Designing a nanobody against Gar1

A phenylalanine sits beside a lysine on a loop of Gar1, an H/ACA RNA-protein complex protein, here from TACK group archaea. What should a nanobody offer this loop and the strands nearby?

Target sequence: MKNIGKIVHYTKFKVFVAESKRMVPLNTSIYDDRKRKIGVVTDVIGPINKPYLVIKPLVNKPEKYVGKEIYVLRVK

Starting nanobody: QVQLQESGGGLVQAGGSLRLSCTVSGRDIDRSAVGWFRQAAGKGREFVAAMDGLIRKTYHTDSVKGRFTISKDSAKNTMYLQMNSLKPEDTAVYYCAHGDRMPNYRNEGEYDNWGQGTQVTVSS

A model of the two together, with the target as the first chain:
Amino acid sequence: MKNIGKIVHYTKFKVFVAESKRMVPLNTSIYDDRKRKIGVVTDVIGPINKPYLVIKPLVNKPEKYVGKEIYVLRVK
Amino acid sequence: QVQLQESGGGLVQAGGSLRLSCTVSGRDIDRSAVGWFRQAAGKGREFVAAMDGLIRKTYHTDSVKGRFTISKDSAKNTMYLQMNSLKPEDTAVYYCAHGDRMPNYRNEGEYDNWGQGTQVTVSS
């Protein structure tokens, strides 16, 4: 797994917003530091050189994940 | 239908302040981008400042950094541009603009909806 950024907000629209070190494909699975799937990328927004991920949460208490680092499985 | 209504323009002496408002209807500014552009007489329209409500970030052109502050009131769905330390070079028609997807907040072509503009005139 590779650290790609961190969750910076959980919004009133019930999505995570995360800063990211890189662009990732839509529908990419997002994991926490314990290798649990916590969400799926639904959009990539923001400047090309500082992208943000919009993530549909798959966890029961999304507010607790704000500030946590996020990981992806596929790295070359 | 997204509609934008600007207000707050006028005549002010150099060194003075104005606050511009942009009320958006038909979209939630907390999920989209809202920006300010300006056009001086005889010139092209240029980027001034923007905010993205979902990312919660603001962007300014270099010439206004430290002098202009963008903010919002989510309950009124209204964006503000506080303009301090105004200079004659800031004289222009100021437009607010709205877009749903913004890879480049500085590019006017990314914004789908525009207000009619409000004149700001800064005298010597």

Every structure and effect on binding here is computed, not measured in a laboratory. Numbering runs sequentially along each chain, without an antibody scheme. Each candidate mutates the running best, initially the starting nanobody, and is compared with it.

1. In the binder's CDR1, Asp28 forms a salt bridge with target Lys12, and both Asp28 and Arg31 rest against target Phe13. What follows from Asp28→Tyr with Arg31→Leu? Prediction: a steep decline in binding. No reliable bound arrangement emerges. Losing the charge pair may contribute, but the mutations cannot be separated.

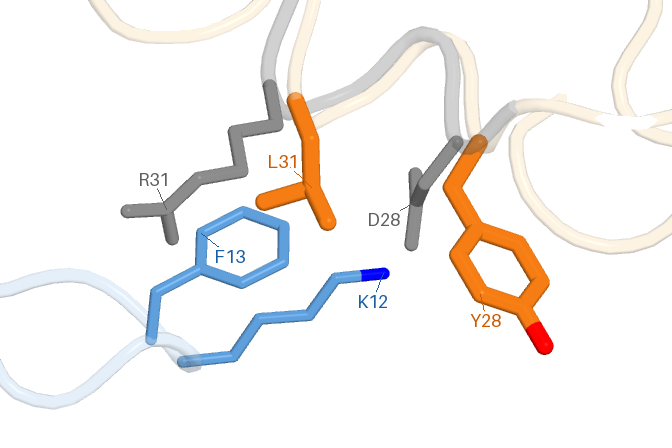
Asp28→Tyr and Arg31→Leu overlaid on the earlier pose near target Lys12 and Phe13, with old side chains gray, new ones orange and target residues blue. Here and below, any dashes link polar atoms that lie close in one sampled model; some don't hold up in repeat predictions, and the text doesn't count them.

2. In CDR3, Met102 grazes target Gly46, and Pro103 grazes target Gly46, Pro47 and Ile48. Do Met102→Arg and Pro103→Gly improve the fit? Prediction: yes, binding improves, and both enter the running best. Their contacts stay faint, but binder Arg101 now packs against target Ile45, perhaps because the loop settles differently.

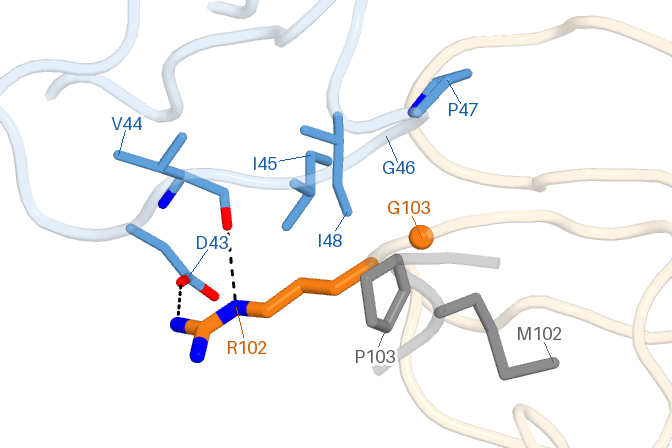
Met102→Arg and Pro103→Gly beside target Ile45 through Ile48.

3. CDR3's Tyr105 lies against target Gly46 and Pro47. Could Tyr105→Thr weaken the interaction? Prediction: yes, severely. The binder has no dependable placement. Glycine leaves backbone exposed for a flat ring to cover, and threonine is probably too short to do so.

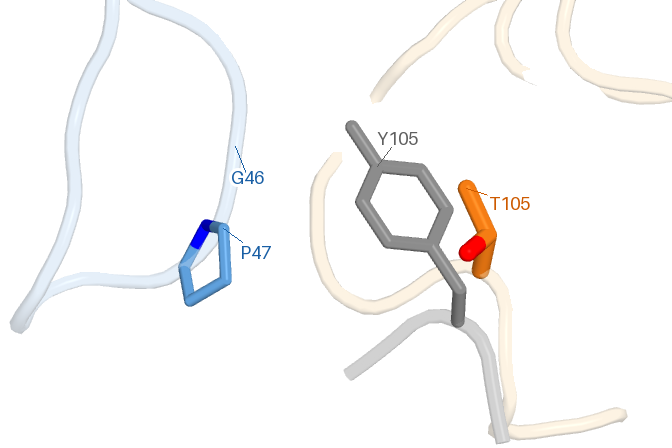
Tyr105→Thr beside target Gly46 and Pro47.

4. Binder Gly103 brushes target Gly46 through Ile48, while Tyr105 covers Gly46 and Pro47. Is Gly103→His with Tyr105→Leu a gain for binding? Prediction: no, a loss. His103 only grazes Gly46, Leu105 makes no lasting contact, and binder Arg101 loses its salt bridge to target Asp43. Leucine may be a poor substitute for a ring, though histidine could share responsibility.

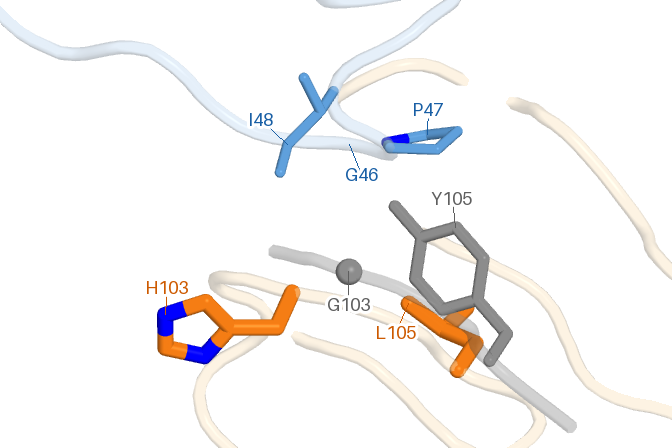
Gly103→His and Tyr105→Leu near target Gly46, Pro47 and Ile48.

5. CDR3's Arg101 pairs with target Asp43 and leans on target Ile45. What does Arg101→Tyr do to binding? Prediction: decline. Tyrosine merely skims target Ile45 and Gly46, apparently giving up the charge pair without compensating packing.

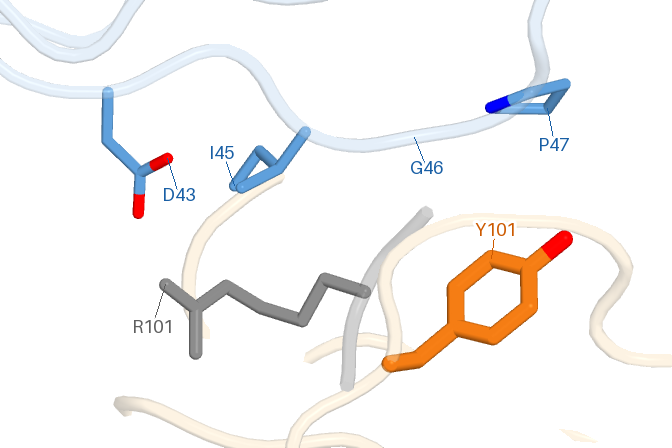
Arg101→Tyr near target Asp43, Ile45 and Gly46.

6. Binder Arg31 packs against target Phe13. Does Arg31→Tyr improve complementarity? Prediction: no, binding worsens greatly. No convincing complex forms. Two aromatic rings can stack, but arginine's flexible, positively charged side chain may suit this one better.

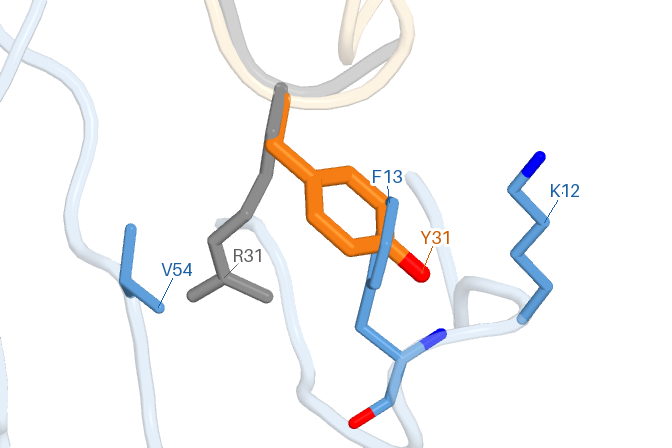
Arg31→Tyr overlaid on the earlier pose near target Lys12 and Phe13.

7. Binder Gly103 lightly touches target Gly46 through Ile48. Could Gly103→Val weaken the interaction? Prediction: unlikely; it strengthens binding and joins the running best. Valine's own contacts remain light, but binder Ile55, Lys57 and Arg102 gain packing on target Val17, Tyr52 and Ile45, respectively. Binder Leu54 and Arg101 leave Ile45, and the bridge to target Asp43 disappears, so that pairing seems dispensable here. The branched side chain may steady CDR3 in a useful shape.

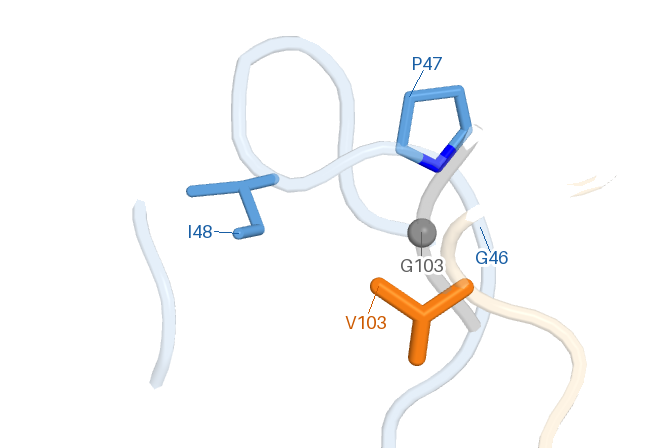
Gly103→Val beside target Gly46, Pro47 and Ile48.

8. Binder Tyr105 now rests on target Gly46, while neighboring Arg106 has no stable target partner. Does Tyr105→Thr with Arg106→Gln gain binding? Prediction: no, it loses a great deal. Neither new residue holds on to the target. The missing ring is the likelier cause, given candidate 3.

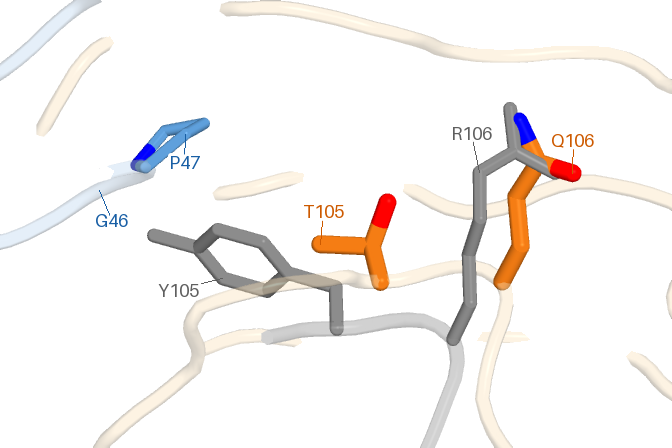
Tyr105→Thr and Arg106→Gln, with target Gly46 and Pro47.

9. CDR3's Glu110 makes no persistent target contact, whereas Tyr105 meets target Gly46. What follows from Tyr105→Thr with Glu110→Ser? Prediction: a sharp decline in binding. Neither replacement engages the target. Binder Leu54 regains target Ile45, which apparently cannot offset the lost ring.

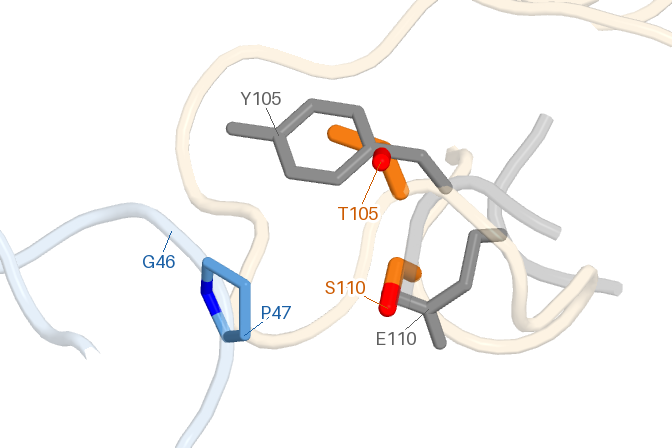
Tyr105→Thr and Glu110→Ser, with target Gly46 and Pro47.

10. CDR2's Asp52 just reaches target Ile45. Does Asp52→Ala improve the fit? Prediction: no, binding worsens. Alanine has no steady contact, and binder Leu54 trades target Thr11 for Ile45. Binder Lys57 and Arg102 lose target Tyr52 and Ile45, respectively. The aspartate may help position the surrounding loops.

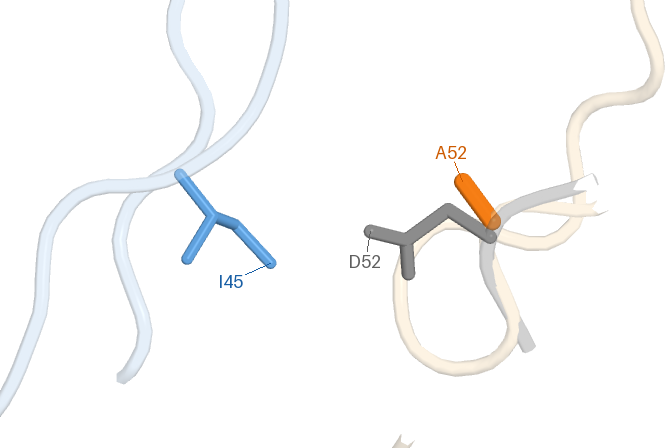
Asp52→Ala near target Ile45.

11. Binder Arg31 touches target Phe13, and CDR2's Leu54 nestles among target Thr11, Phe13, Val17 and Val54. Could Arg31→Lys with Leu54→Val weaken the interaction? Prediction: yes, markedly. The binding pose becomes uncertain. Both substitutions look conservative, but lysine lacks arginine's flat tip and valine lacks leucine's reach; either could matter.

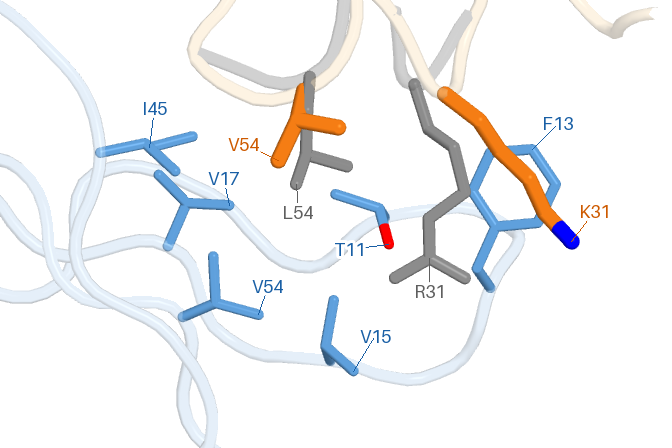
Arg31→Lys and Leu54→Val near target Thr11, Phe13, Val17 and Val54.

12. CDR2's Ile55 packs against target Val17, Ile45 and Tyr52, and its backbone hydrogen-bonds to target His9. Binder Tyr105 covers target Gly46. Is Ile55→Glu with Tyr105→Thr a gain for binding? Prediction: no, a heavy loss. No trustworthy pose results. A charge on this hydrophobic patch is probably costly, but Thr105 could explain the outcome by itself.

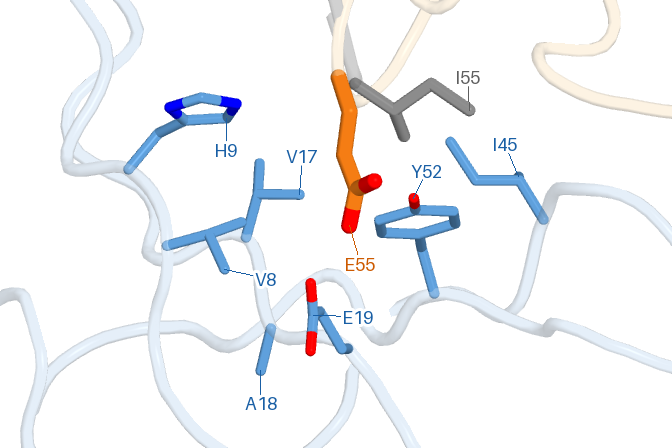
Ile55→Glu overlaid on the earlier pose near target His9, Val17, Ile45 and Tyr52.

13. Beside binder Ile55, with its hydrophobic packing and backbone bond, Arg56 leans on target His9. What do Ile55→Pro and Arg56→Ile do to binding? Prediction: a large decline. The complex has no well-defined arrangement. Proline restricts the backbone and cannot donate a hydrogen bond, which might disrupt the approach to His9, though losing arginine may also count.

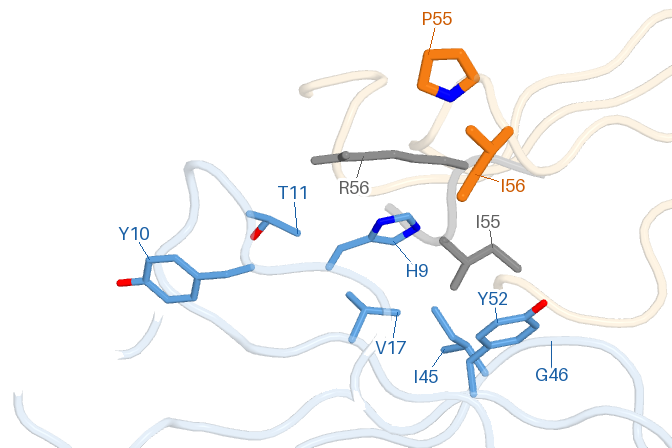
Ile55→Pro and Arg56→Ile overlaid on the earlier pose near target His9, Val17 and Tyr52.

14. Binder Tyr105 still sits against target Gly46. With Val103 in place, does Tyr105→Thr alone improve complementarity? Prediction: no, binding is far weaker. Threonine makes no sustained contact, so this mutation is probably enough to account for candidates 8 and 9.

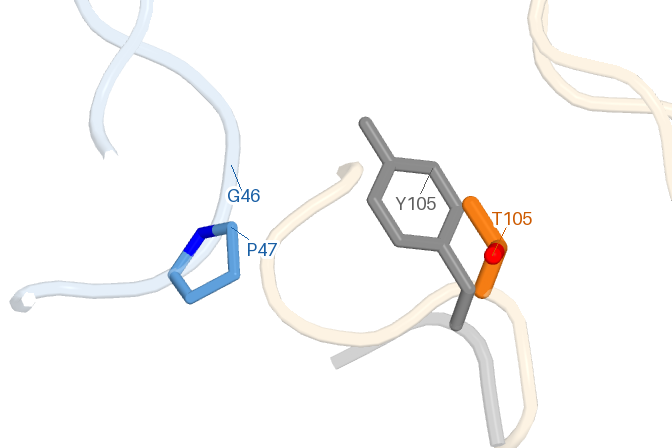
Tyr105→Thr near target Gly46 and Pro47.

15. Binder Asp28 meets target Lys12 and Phe13, while Ile55 meets target His9, Val17, Ile45 and Tyr52. Could Asp28→Ser with Ile55→Phe weaken the interaction? Prediction: yes, greatly. No credible docking emerges. Serine cannot form the salt bridge, and phenylalanine may crowd the patch; their shares are unknown.

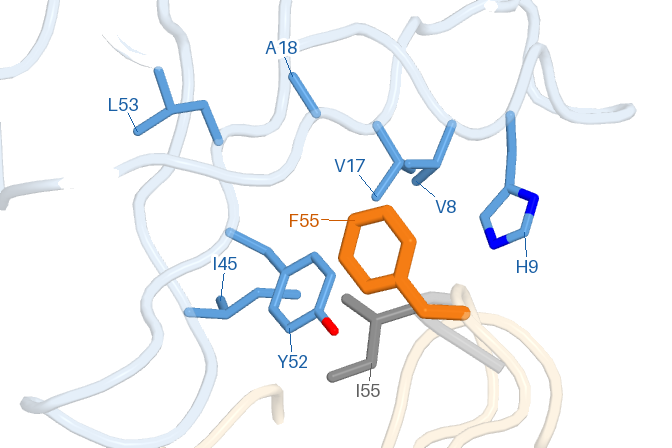
Ile55→Phe overlaid on the earlier pose near target His9, Val17, Ile45 and Tyr52.

16. CDR3's Arg106 has no lasting target contact. Is Arg106→Gln alone a gain for binding? Prediction: no, it is about neutral, and the running best stands. Glutamine likewise stays clear, although binder Leu54 picks up target Ile45. The positive charge seems to contribute little.

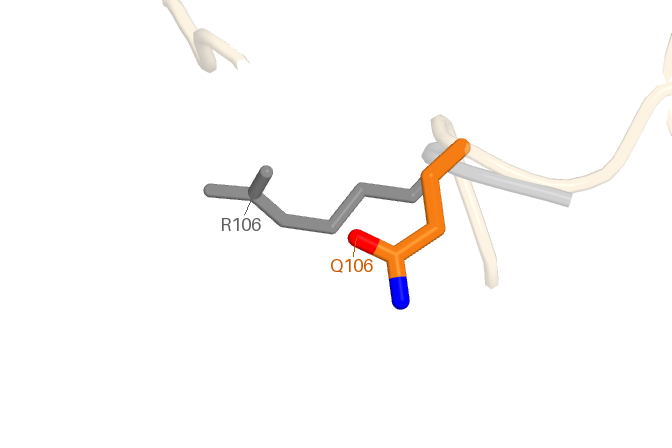
Arg106→Gln, with no target residue close enough to draw.

17. Near opposite ends of CDR3, Gly99 and Asp112 have no steady target contacts. What do Gly99→Leu and Asp112→Ser do to binding? Prediction: improvement. Both enter the running best. Neither new side chain engages the target, so direct contacts do not explain the gain; a change in loop shape is one possibility.

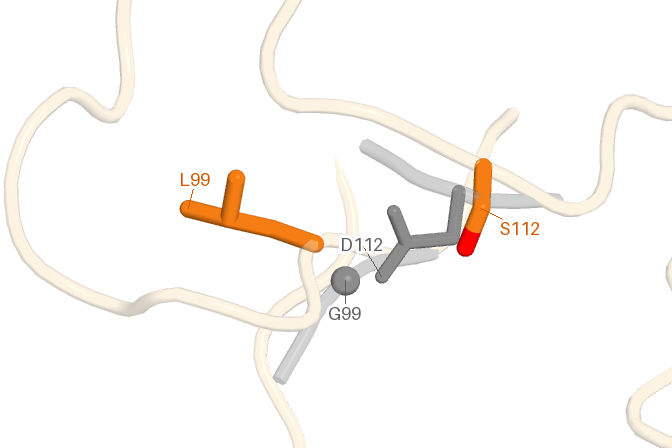
Gly99→Leu and Asp112→Ser, with no target residue close enough to draw.

18. Binder Leu54 and Ile55 together cover the target's hydrophobic patch, including Phe13, Val17, Ile45 and Tyr52. Do Leu54→His and Ile55→Leu improve the fit? Prediction: no, binding worsens drastically. The binder's position becomes unreliable. Histidine adds polarity and leucine moves a branch point, and either might spoil close packing.

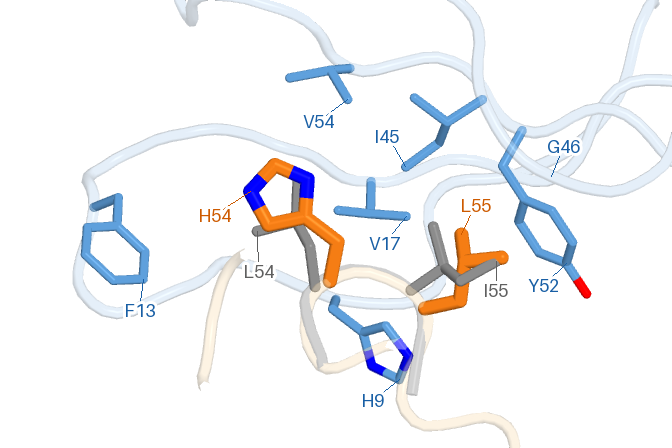
Leu54→His and Ile55→Leu near target Phe13, Val17, Ile45 and Tyr52.

19. Binder Leu54 contacts target Thr11, Phe13, Val17 and Val54. Could Leu54→Arg alone weaken the interaction? Prediction: yes, profoundly. No dependable complex forms. A long, charged side chain probably fits poorly in this largely nonpolar spot.

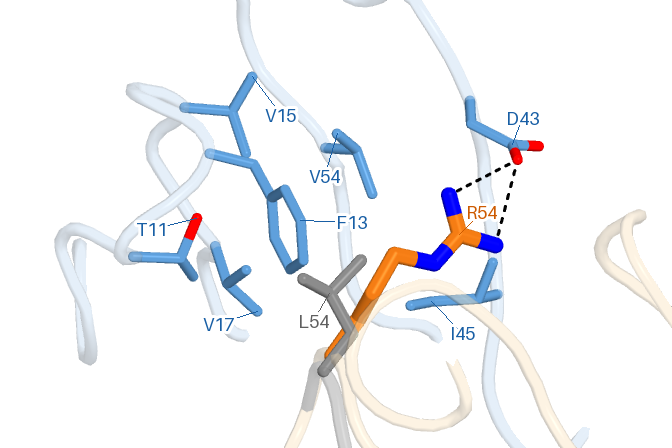
Leu54→Arg near target Thr11, Phe13, Val17 and Val54.

The best design overall is candidate 17, carrying Gly99→Leu, Met102→Arg, Pro103→Val and Asp112→Ser. Its predicted binding is far better than the starting nanobody's, though the modelled interface is only moderately certain.

Final nanobody: QVQLQESGGGLVQAGGSLRLSCTVSGRDIDRSAVGWFRQAAGKGREFVAAMDGLIRKTYHTDSVKGRFTISKDSAKNTMYLQMNSLKPEDTAVYYCAHLDRRVNYRNEGEYSNWGQGTQVTVSS

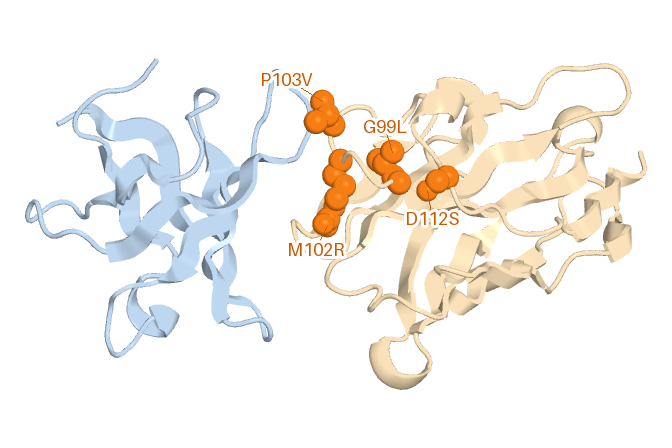
The final complex, with the target pale blue, the binder pale orange and side chains differing from the start as orange spheres.

What does Gar1 want from a binder? The predictions favor leucine at binder position 54 and isoleucine at 55, covering the hydrophobic patch around target Val17. Beside them, binder Arg56 hydrogen-bonds to target His9, Lys57 packs against Tyr52 and Tyr59 against Pro47. Around target Lys12 and Phe13, they favor keeping Arg31 and the acidic Asp28 and Asp30. The evidence for Ile55 and Asp28 comes only from paired mutations, and Asp30 is never varied.

Along target Ile45 through Ile48, the favored design has an aromatic ring at binder position 105, a compact valine at 103 packing against Ile48, and Arg102 resting on Ile45 with a backbone hydrogen bond to Gly46. Leu99 and Ser112 appear to help indirectly, as a pair. The predictions argue against threonine at 105, arginine at 54, tyrosine at 31 or 101, and trimming Asp52 to alanine.